# Swaps in a nanobody against a Fulvivirga imtechensis thioesterase

The nanobody covers a two-part surface on the thioesterase from Fulvivirga imtechensis. A helical patch presents isoleucines and phenylalanines alongside acidic residues, while neighboring loops offer polar side chains and exposed backbone.

Target sequence: MFCLPFAGGNKYSFGEYERFAPEFVEVIPVELPGRGSRADEALLTNIYDLAEDVFFSIKNKLDKPYILYGHSMGGLLAYLTAKLIIKNFSSEPLHMFITGCTAPSTRDKSYLHLLSKEDFIKKLKELGGCPEEILNNGDILDFFEPIIKADFQAVESFEYQQTTPFDIPLTLMFGMSEKVTQSEMREWQKETTRSIDIIQMPGDHFFINQFGFQIIKVIARKISNQLQKL

Starting nanobody: EVQLVESGGGLVQTGDSLRLSCAASGSDLGFDEMAWFRQAPGKQRELVARVGSRGKANYADFAKVRFTISRDTAKQTVYLQMSSLRPEDTAVYYCAVVQGMKLYWGQGTQVTVSS

Folding the sequences together gives this model.
């Protein structure tokens, strides 16, 4: 399972998935430029450049059955990476799991990367994914803010163009407290010729921080029958 | 679990030099970003310097001229060479490693610069 992070996240954001994954699932966090082990590299501000980097990072590891997972920004990256995999005639994923991300066709433009520092902090508090330690200390926040703003800018660079649907099963999960509708999530059906599953989880946009076990359990159940048919 | 142990602090005079060390253990940190922070009495922790996996360093403005961050990836150790110390450099100095949206902190080492 290749795991793609949310805005400001890195490869360590998936520790619960690594801890709870069954033996037949290897969790492979994908590191993005400008953070974590790649902190010496420039931050990318274009979502298509990020997707190309993701594809380059995984393209030599697609010889085994695999799945893509993405949360928020990582959901959009999973979508774009799947398009690149198909374009390059690479082996396709068995299944894609997307959490906290509305369909590509429903995405509204925002300009979160242009907010004042005060409004940016308010928005991070509203989203719920940023620890109070970070939000309450300007120098600690300055450590993460460039990464988060670059990732917001990258997501905001996305321009939806209707393309041929892929033939990959999708499972979508979102928090009950998120400002996202069932109708917006159902728009994901436009992107695949396969049926989609939509699962509501307790909590907000960062329900993944508390429900990592339940998410892995859903993933393992969905793919176990597919692996037995190979 | 990540563990960080700072050393090399102490009482020094204005104009003296000190070298701080931070030994990391508990996981392979050779590729993680590491940093030095400091906290003066009654103030918040402030960034001093940060260093990436390949040794690229960035400094706070007050540290650019007088302080040098470096790392030894083989020893999982980060250093802060401080020169031309001033009384305003008096603080507890903390080592940090970045994993996820989280900083892992050491216990700190006290640096006191007398006038």
């Amino acid at each position: 399972m290749f795991c793609l992070p949310f805005a400001g996240g890195n490869k360590y954001s998936f520790g619960e998935y690594e801890r709870f994954a069954p033996e037949f699932v290897e969790v492979i966090p994908v590191e993005l430029p400008g953070r974590g082990s790649r902190a010496d590299e420039a931050l990318l501000t274009n979502i298509y450049d990020l997707a190309e980097d993701v594809f380059f990072s995984i393209k030599n590891k697609l010889d085994k059955p695999y799945i893509l997972y993405g949360h928020s920004m990582g959901g959009l990256l999973a979508y774009l990476t799947a398009k690149l995999i198909i374009k390059n005639f690479s082996s396709e994923p068995l299944h894609m799991f997307i959490t906290g991300c509305t369909a590509p066709s429903t995405r509204d433009k925002s300009y979160l990367h242009l907010l004042s520092k005060e409004d940016f902090i308010k928005k991070l508090k509203e989203l719920g994914g940023c620890p109070e330690e970070i939000l309450n200390n300007g120098d600690i926040l300055d450590f993460f803010e460039p990464i988060i703003k670059a990732d917001f800018q990258a997501v905001e660079s996305f321009e939806y163009q209707q393309t041929t649907p892929f033939d990959i099963p999708l499972t979508l999960m979102f928090g009950m407290s998120e400002k996202v509708t069932q109708s917006e999530m159902r728009e994901w059906q436009k992107e695949t010729t396969r049926s989609i599953d939509i699962i509501q989880m307790p909590g907000d946009h960062f329900f993944i921080n508390q429900f990592g076990f339940q998410i892995i359990k859903v993933i393992a159940r969905k793919i176990s029958n597919q692996l037995q048919k190979l | 679990e990540v563990q960080l142990v700072e050393s090399g602090g102490g009482l020094v005079q204005t104009g003296d030099s000190l070298r701080l060390s931070c030994a990391a253990s508990g996981s392979d940190l050779g590729f993680d970003e590491m940093a030095w922070f400091r906290q003066a009495p009654g103030k918040q922790r402030e960034l001093v310097a940060r260093v990436g996996s390949r040794g690229k360093a960035n400094y706070a403005d007050f540290a650019k001229v007088r302080f040098t961050i470096s790392r030894d990836t083989a020893k999982q150790t980060v250093y802060l060479q401080m020169s031309s110390l001033r009384p305003e450099d008096t603080a507890v100095y903390y080592c940090a490693v970045v994993q996820g949206m989280k900083l892992y902190w050491g216990q700190g080492t006290q640096v006191t610069v007398s006038s």

Every structure here is predicted, and every binding outcome is computed from those structures rather than measured. Numbering runs sequentially along each chain, without an antibody scheme. Each design is compared with the working design, the best so far.

## K102A

Computed binding goes down, and Lys102 stays. This CDR3 lysine only grazes target Phe144, and the alanine variant cannot be placed reliably. So faint a contact does not explain the loss.

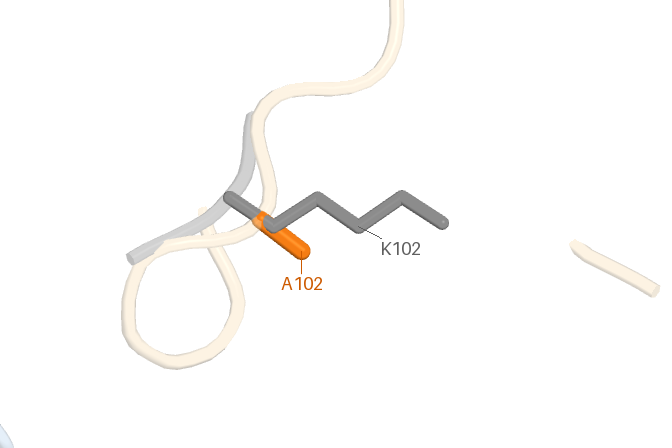
K102A, with no target residue near enough to draw; close-ups show the old side chain in gray, the new in orange and target residues in blue. In every panel, a dashed line is a polar contact in that particular model; only those that persist from model to model count as bonds in the text.

## L103T

This swap is expected to hurt badly and is dropped. Leu103 in CDR3 lies against target Ile140 and Phe144, whereas threonine leaves the binding mode uncertain. The shorter, more polar side chain probably covers this hydrophobic patch poorly.

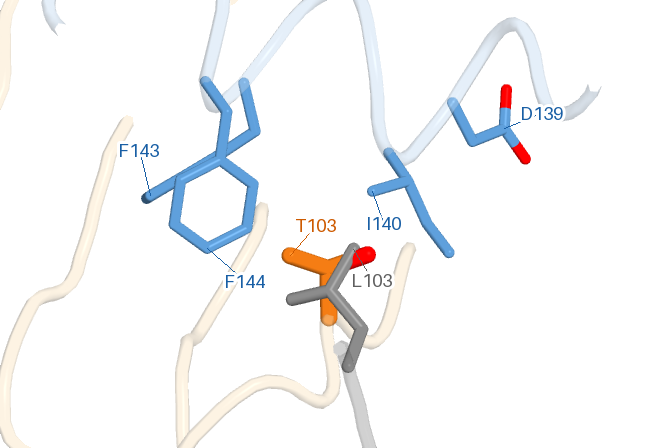
L103T beside target Asp139, Ile140, Phe143 and Phe144.

## M101Y

The calculation disfavors tyrosine, so methionine remains. Met101 in CDR3 nestles among target Gly8, Cys130, Ile134 and Ile148. The variant has no dependable placement, but a rigid ring may be too bulky for a space that accepts a flexible chain.

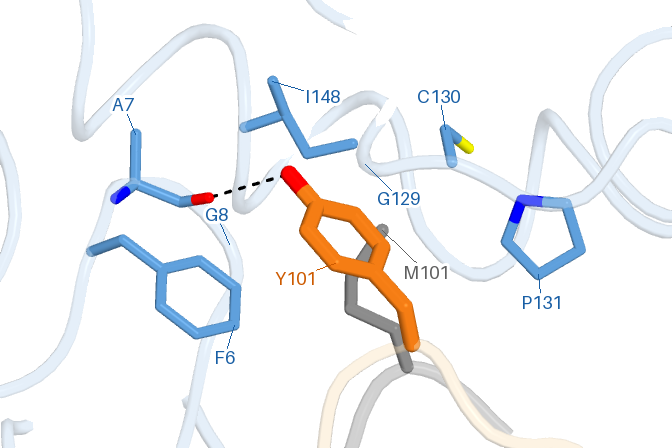
M101Y among target residues including Phe6, Gly8, Cys130 and Ile148.

## E33D

The swap is predicted to be harmless, but offers no gain and is not kept. Glu33 in CDR1 touches target Ala39 and Phe143; the shorter aspartate retains only Phe143. Nearby, binder Asp32 moves its hydrogen bond from target Tyr12 to Asn10, part of a reshuffle in which gains and losses seem to balance.

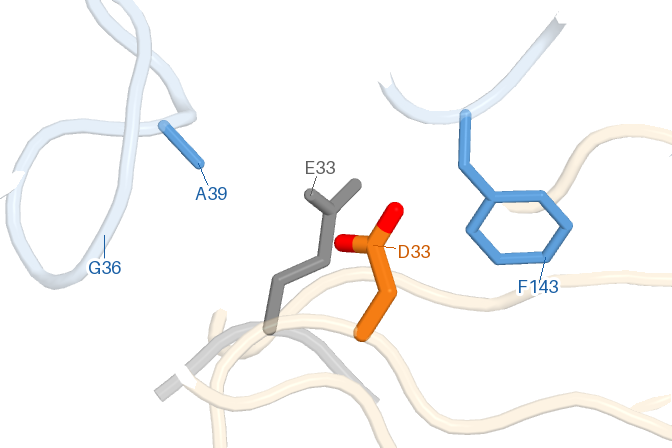
E33D with target Gly36, Ala39 and Phe143.

## F31R, D32G and R54H

Computed binding holds about level, and the working design stands. In CDR1, Arg31 loses the phenylalanine's contact with target Ser37, and Gly32 gives up hydrogen bonding and packing with target Tyr12. In CDR2, His54 still touches target Asp40 but lacks the backbone hydrogen bond. These contacts appear dispensable in this combination, though the swaps could offset one another.

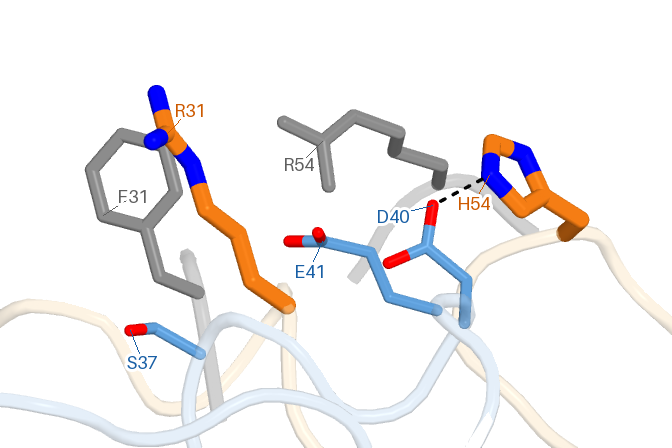
R54H and F31R near target Ser37, Asp40 and Glu41.

## R50H

Histidine is predicted to be harmful and is set aside. Arg50 in CDR2 rests against target Phe143, and the variant yields no trustworthy complex. Histidine may lack the reach to lie along that ring as arginine can.

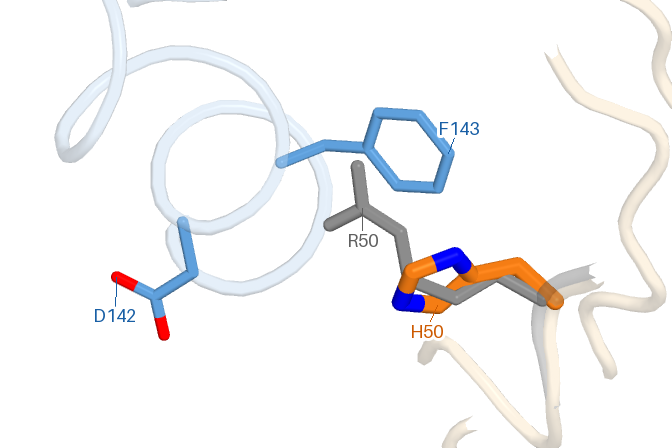
R50H, with the variant overlaid on the earlier design's pose, beside target Asp142 and Phe143.

## S53P

Computed binding goes up, and Pro53 enters the working design. Ser53 in CDR2 hydrogen-bonds to the backbone of target Ser37; proline instead sits against Ser37 and Asp40. New hydrogen bonds link binder Asp32 to target Ser37 and the binder's Lys56 backbone to target Asp40, although some contacts elsewhere disappear. Proline restricts backbone motion and may hold CDR2 in a shape that suits this target loop.

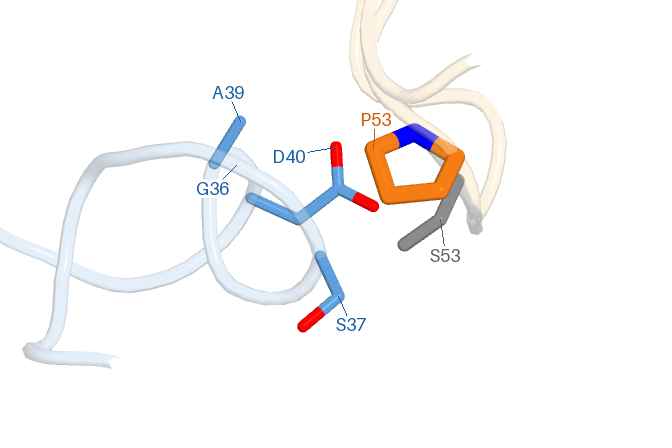
S53P with target Gly36, Ser37, Ala39 and Asp40.

## Q99R

The calculation has no clear preference, so Gln99 stays. Either side chain at this CDR3 position leans on target Tyr12. The added positive charge finds no partner, which may be why little changes.

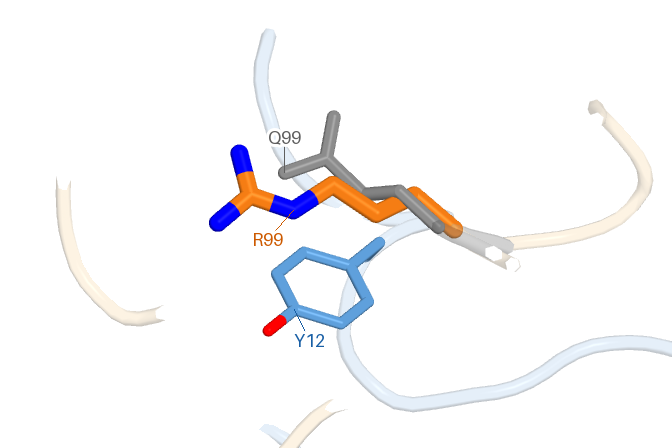
Q99R next to target Tyr12.

## K56R

This swap is expected neither to help nor to hurt, and the working design is unchanged. Both CDR2 residues touch target Asp40 and hydrogen-bond to it through their backbone. Arginine preserves the charge and adds a bond to the backbone of Asp40, with no evident benefit.

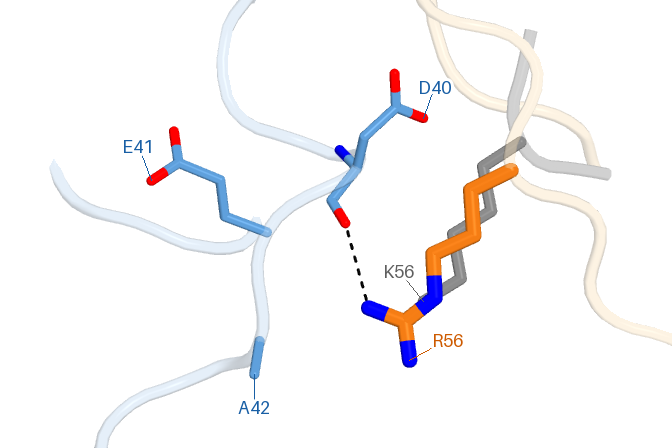
K56R alongside target Asp40, Glu41 and Ala42.

## G100I

Computed binding goes down sharply, and glycine is retained. The backbone of Gly100 in CDR3 hydrogen-bonds to target Asn10; with isoleucine, the nanobody has no convincing placement. A branched side chain probably obstructs this close approach or disallows a backbone shape open to glycine.

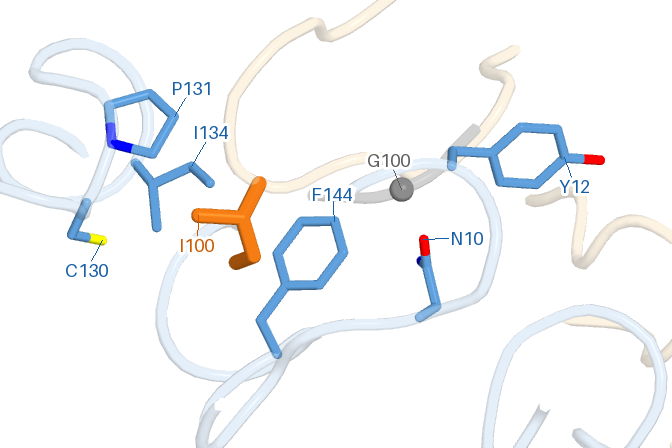
G100I, with the variant overlaid on the earlier design's pose, among target residues including Asn10, Tyr12, Ile134 and Phe144.

## A35K

Lysine is strongly disfavored by the calculation and is discarded. Ala35 in CDR1 just brushes target Phe143 in the working design, and the variant's position on the target is uncertain. A long, charged chain likely fits badly beside that hydrophobic ring.

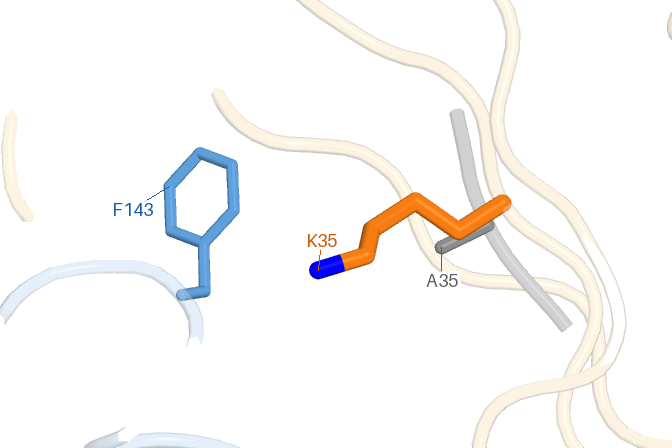
A35K beside target Phe143.

## F31D, K56R and M101N

Together these swaps are predicted to be helpful, and all three carry forward. Asp31 in CDR1 touches target Ser37, where Phe31 no longer has a stable contact. Arg56 in CDR2 again adds a bond to the backbone of target Asp40. Asn101 in CDR3 keeps methionine's contact with target Ile134 and adds a hydrogen bond to target Asn10. In the framework, Arg45 gains a salt bridge with target Asp139.

Smaller polar residues may suit the target's polar loops. K56R alone is neutral, however, and the other swaps are not isolated, so the credit belongs to the combination.

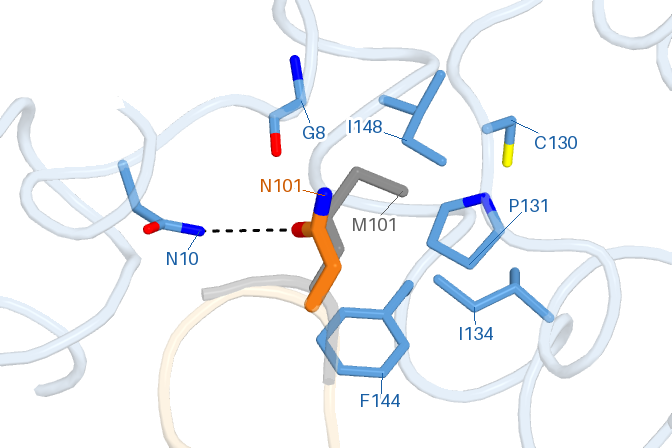
M101N among target residues including Gly8, Asn10, Ile134 and Phe144.

## R54L

Leucine is expected to hurt, so Arg54 remains. In the working design, this CDR2 arginine forms a salt bridge with target Asp40 and a hydrogen bond to the backbone of target Ser37. Leucine keeps the packing and backbone bond with Asp40 but loses both of those interactions, a plausible cause of the decline. The bond from binder Asn101 to target Asn10 also disappears.

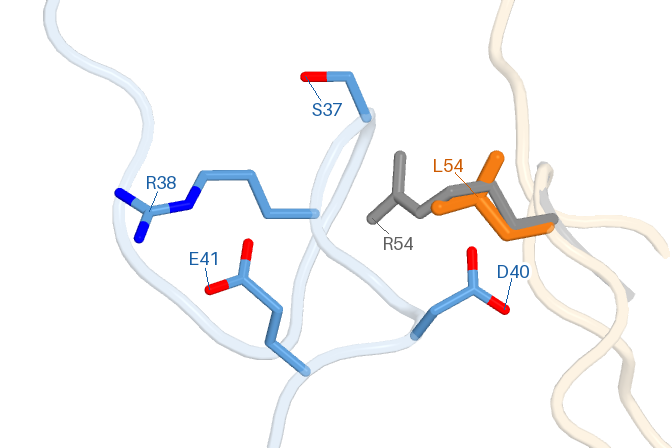
R54L with target Ser37, Arg38, Asp40 and Glu41.

## V98A

The calculation favors alanine, which joins the working design. Val98 in CDR3 contacts target Phe143 and Phe144, while Ala98 reaches only Phe143. Binder Ala35 gains contact with that ring as binder Leu47 loses it, and Asn101 in CDR3 loses its bond to target Asn10. A smaller residue may let the surfaces settle together, but the contacts alone do not account for the gain.

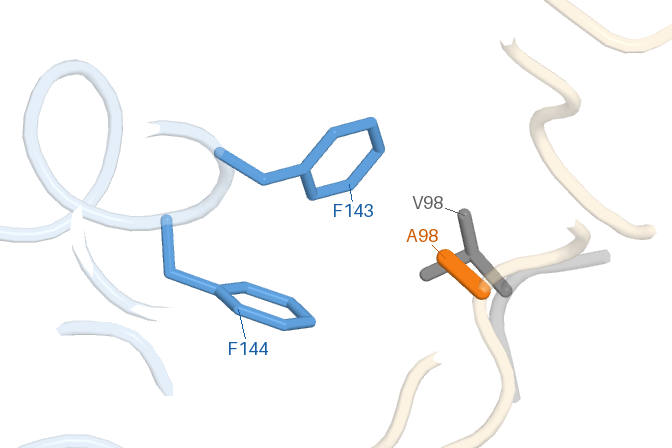
V98A facing target Phe143 and Phe144.

## D32Y, A98I and G100L

This set is predicted to be very harmful and is not adopted. Tyr32 in CDR1 replaces a hydrogen bond to target Tyr12 with packing. In CDR3, Ile98 extends from target Phe143 to Ile140 and Phe144, and Leu100 trades the backbone bond to target Asn10 for contact with Gly8 and Phe144.

The nanobody shifts: its Arg45 loses the salt bridge with target Asp139, and its Glu46 approaches that like charge. Added bulk probably displaces the interface, consistent with G100I and V98A, though no single swap can be blamed.

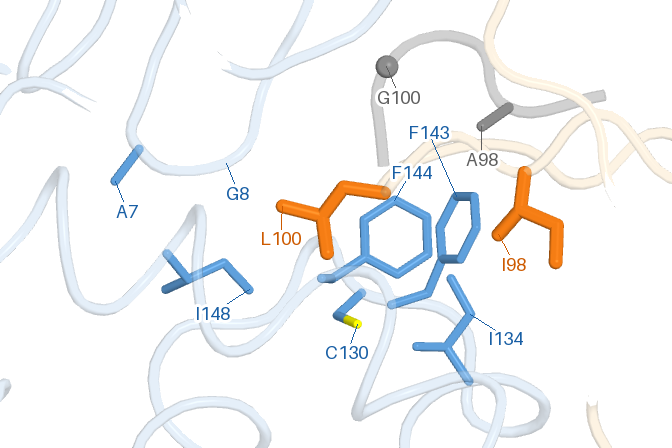
G100L and A98I, with the old binder overlaid on the new pose, near target residues including Gly8, Ile134, Phe143 and Phe144.

## The final design: F31D, S53P, K56R, V98A and M101N

The best design overall carries these five swaps. Its computed binding is far better than the starting nanobody's, and its interface is predicted with moderate confidence.

Final sequence: EVQLVESGGGLVQTGDSLRLSCAASGSDLGDDEMAWFRQAPGKQRELVARVGPRGRANYADFAKVRFTISRDTAKQTVYLQMSSLRPEDTAVYYCAVAQGNKLYWGQGTQVTVSS

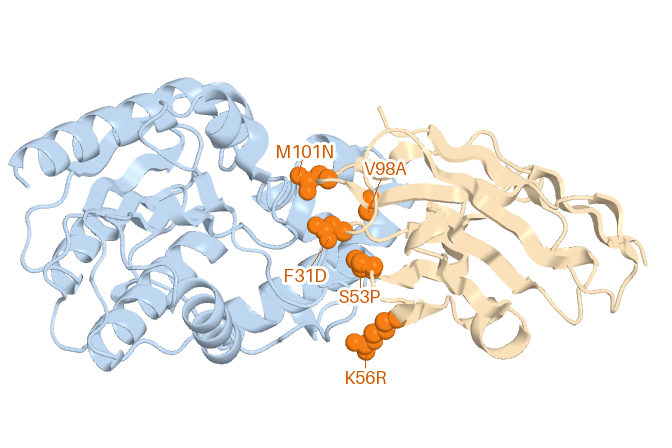
The whole final complex, with the target in pale blue, the binder in pale orange and side chains that differ from the start as orange spheres.

## What this target wants from a binder

On the helical patch, the predictions favor surrounding target Phe143 with small residues at binder positions 35 and 98 and the longer Arg50 and Leu103. Binder Leu103 also covers target Ile140, while binder Arg45 pairs with target Asp139.

Along the loops, they favor proline at binder position 53 and arginine at 54, facing target Ser37 and Asp40, with lysine or arginine at 56. Binder Gly100 supplies a backbone bond to target Asn10. Binder Asp31 and Asn101 are supported only as part of a combination; in the final model, the former makes a salt bridge with target Lys11 and the latter touches target Ile134.

The predictions argue against bulk at binder position 100, tyrosine at 101, lysine at 35, and the single swaps that shorten Arg50, Arg54, Lys102 or Leu103. Overall, they favor a close fit with small residues in tight places over extra hydrophobic bulk.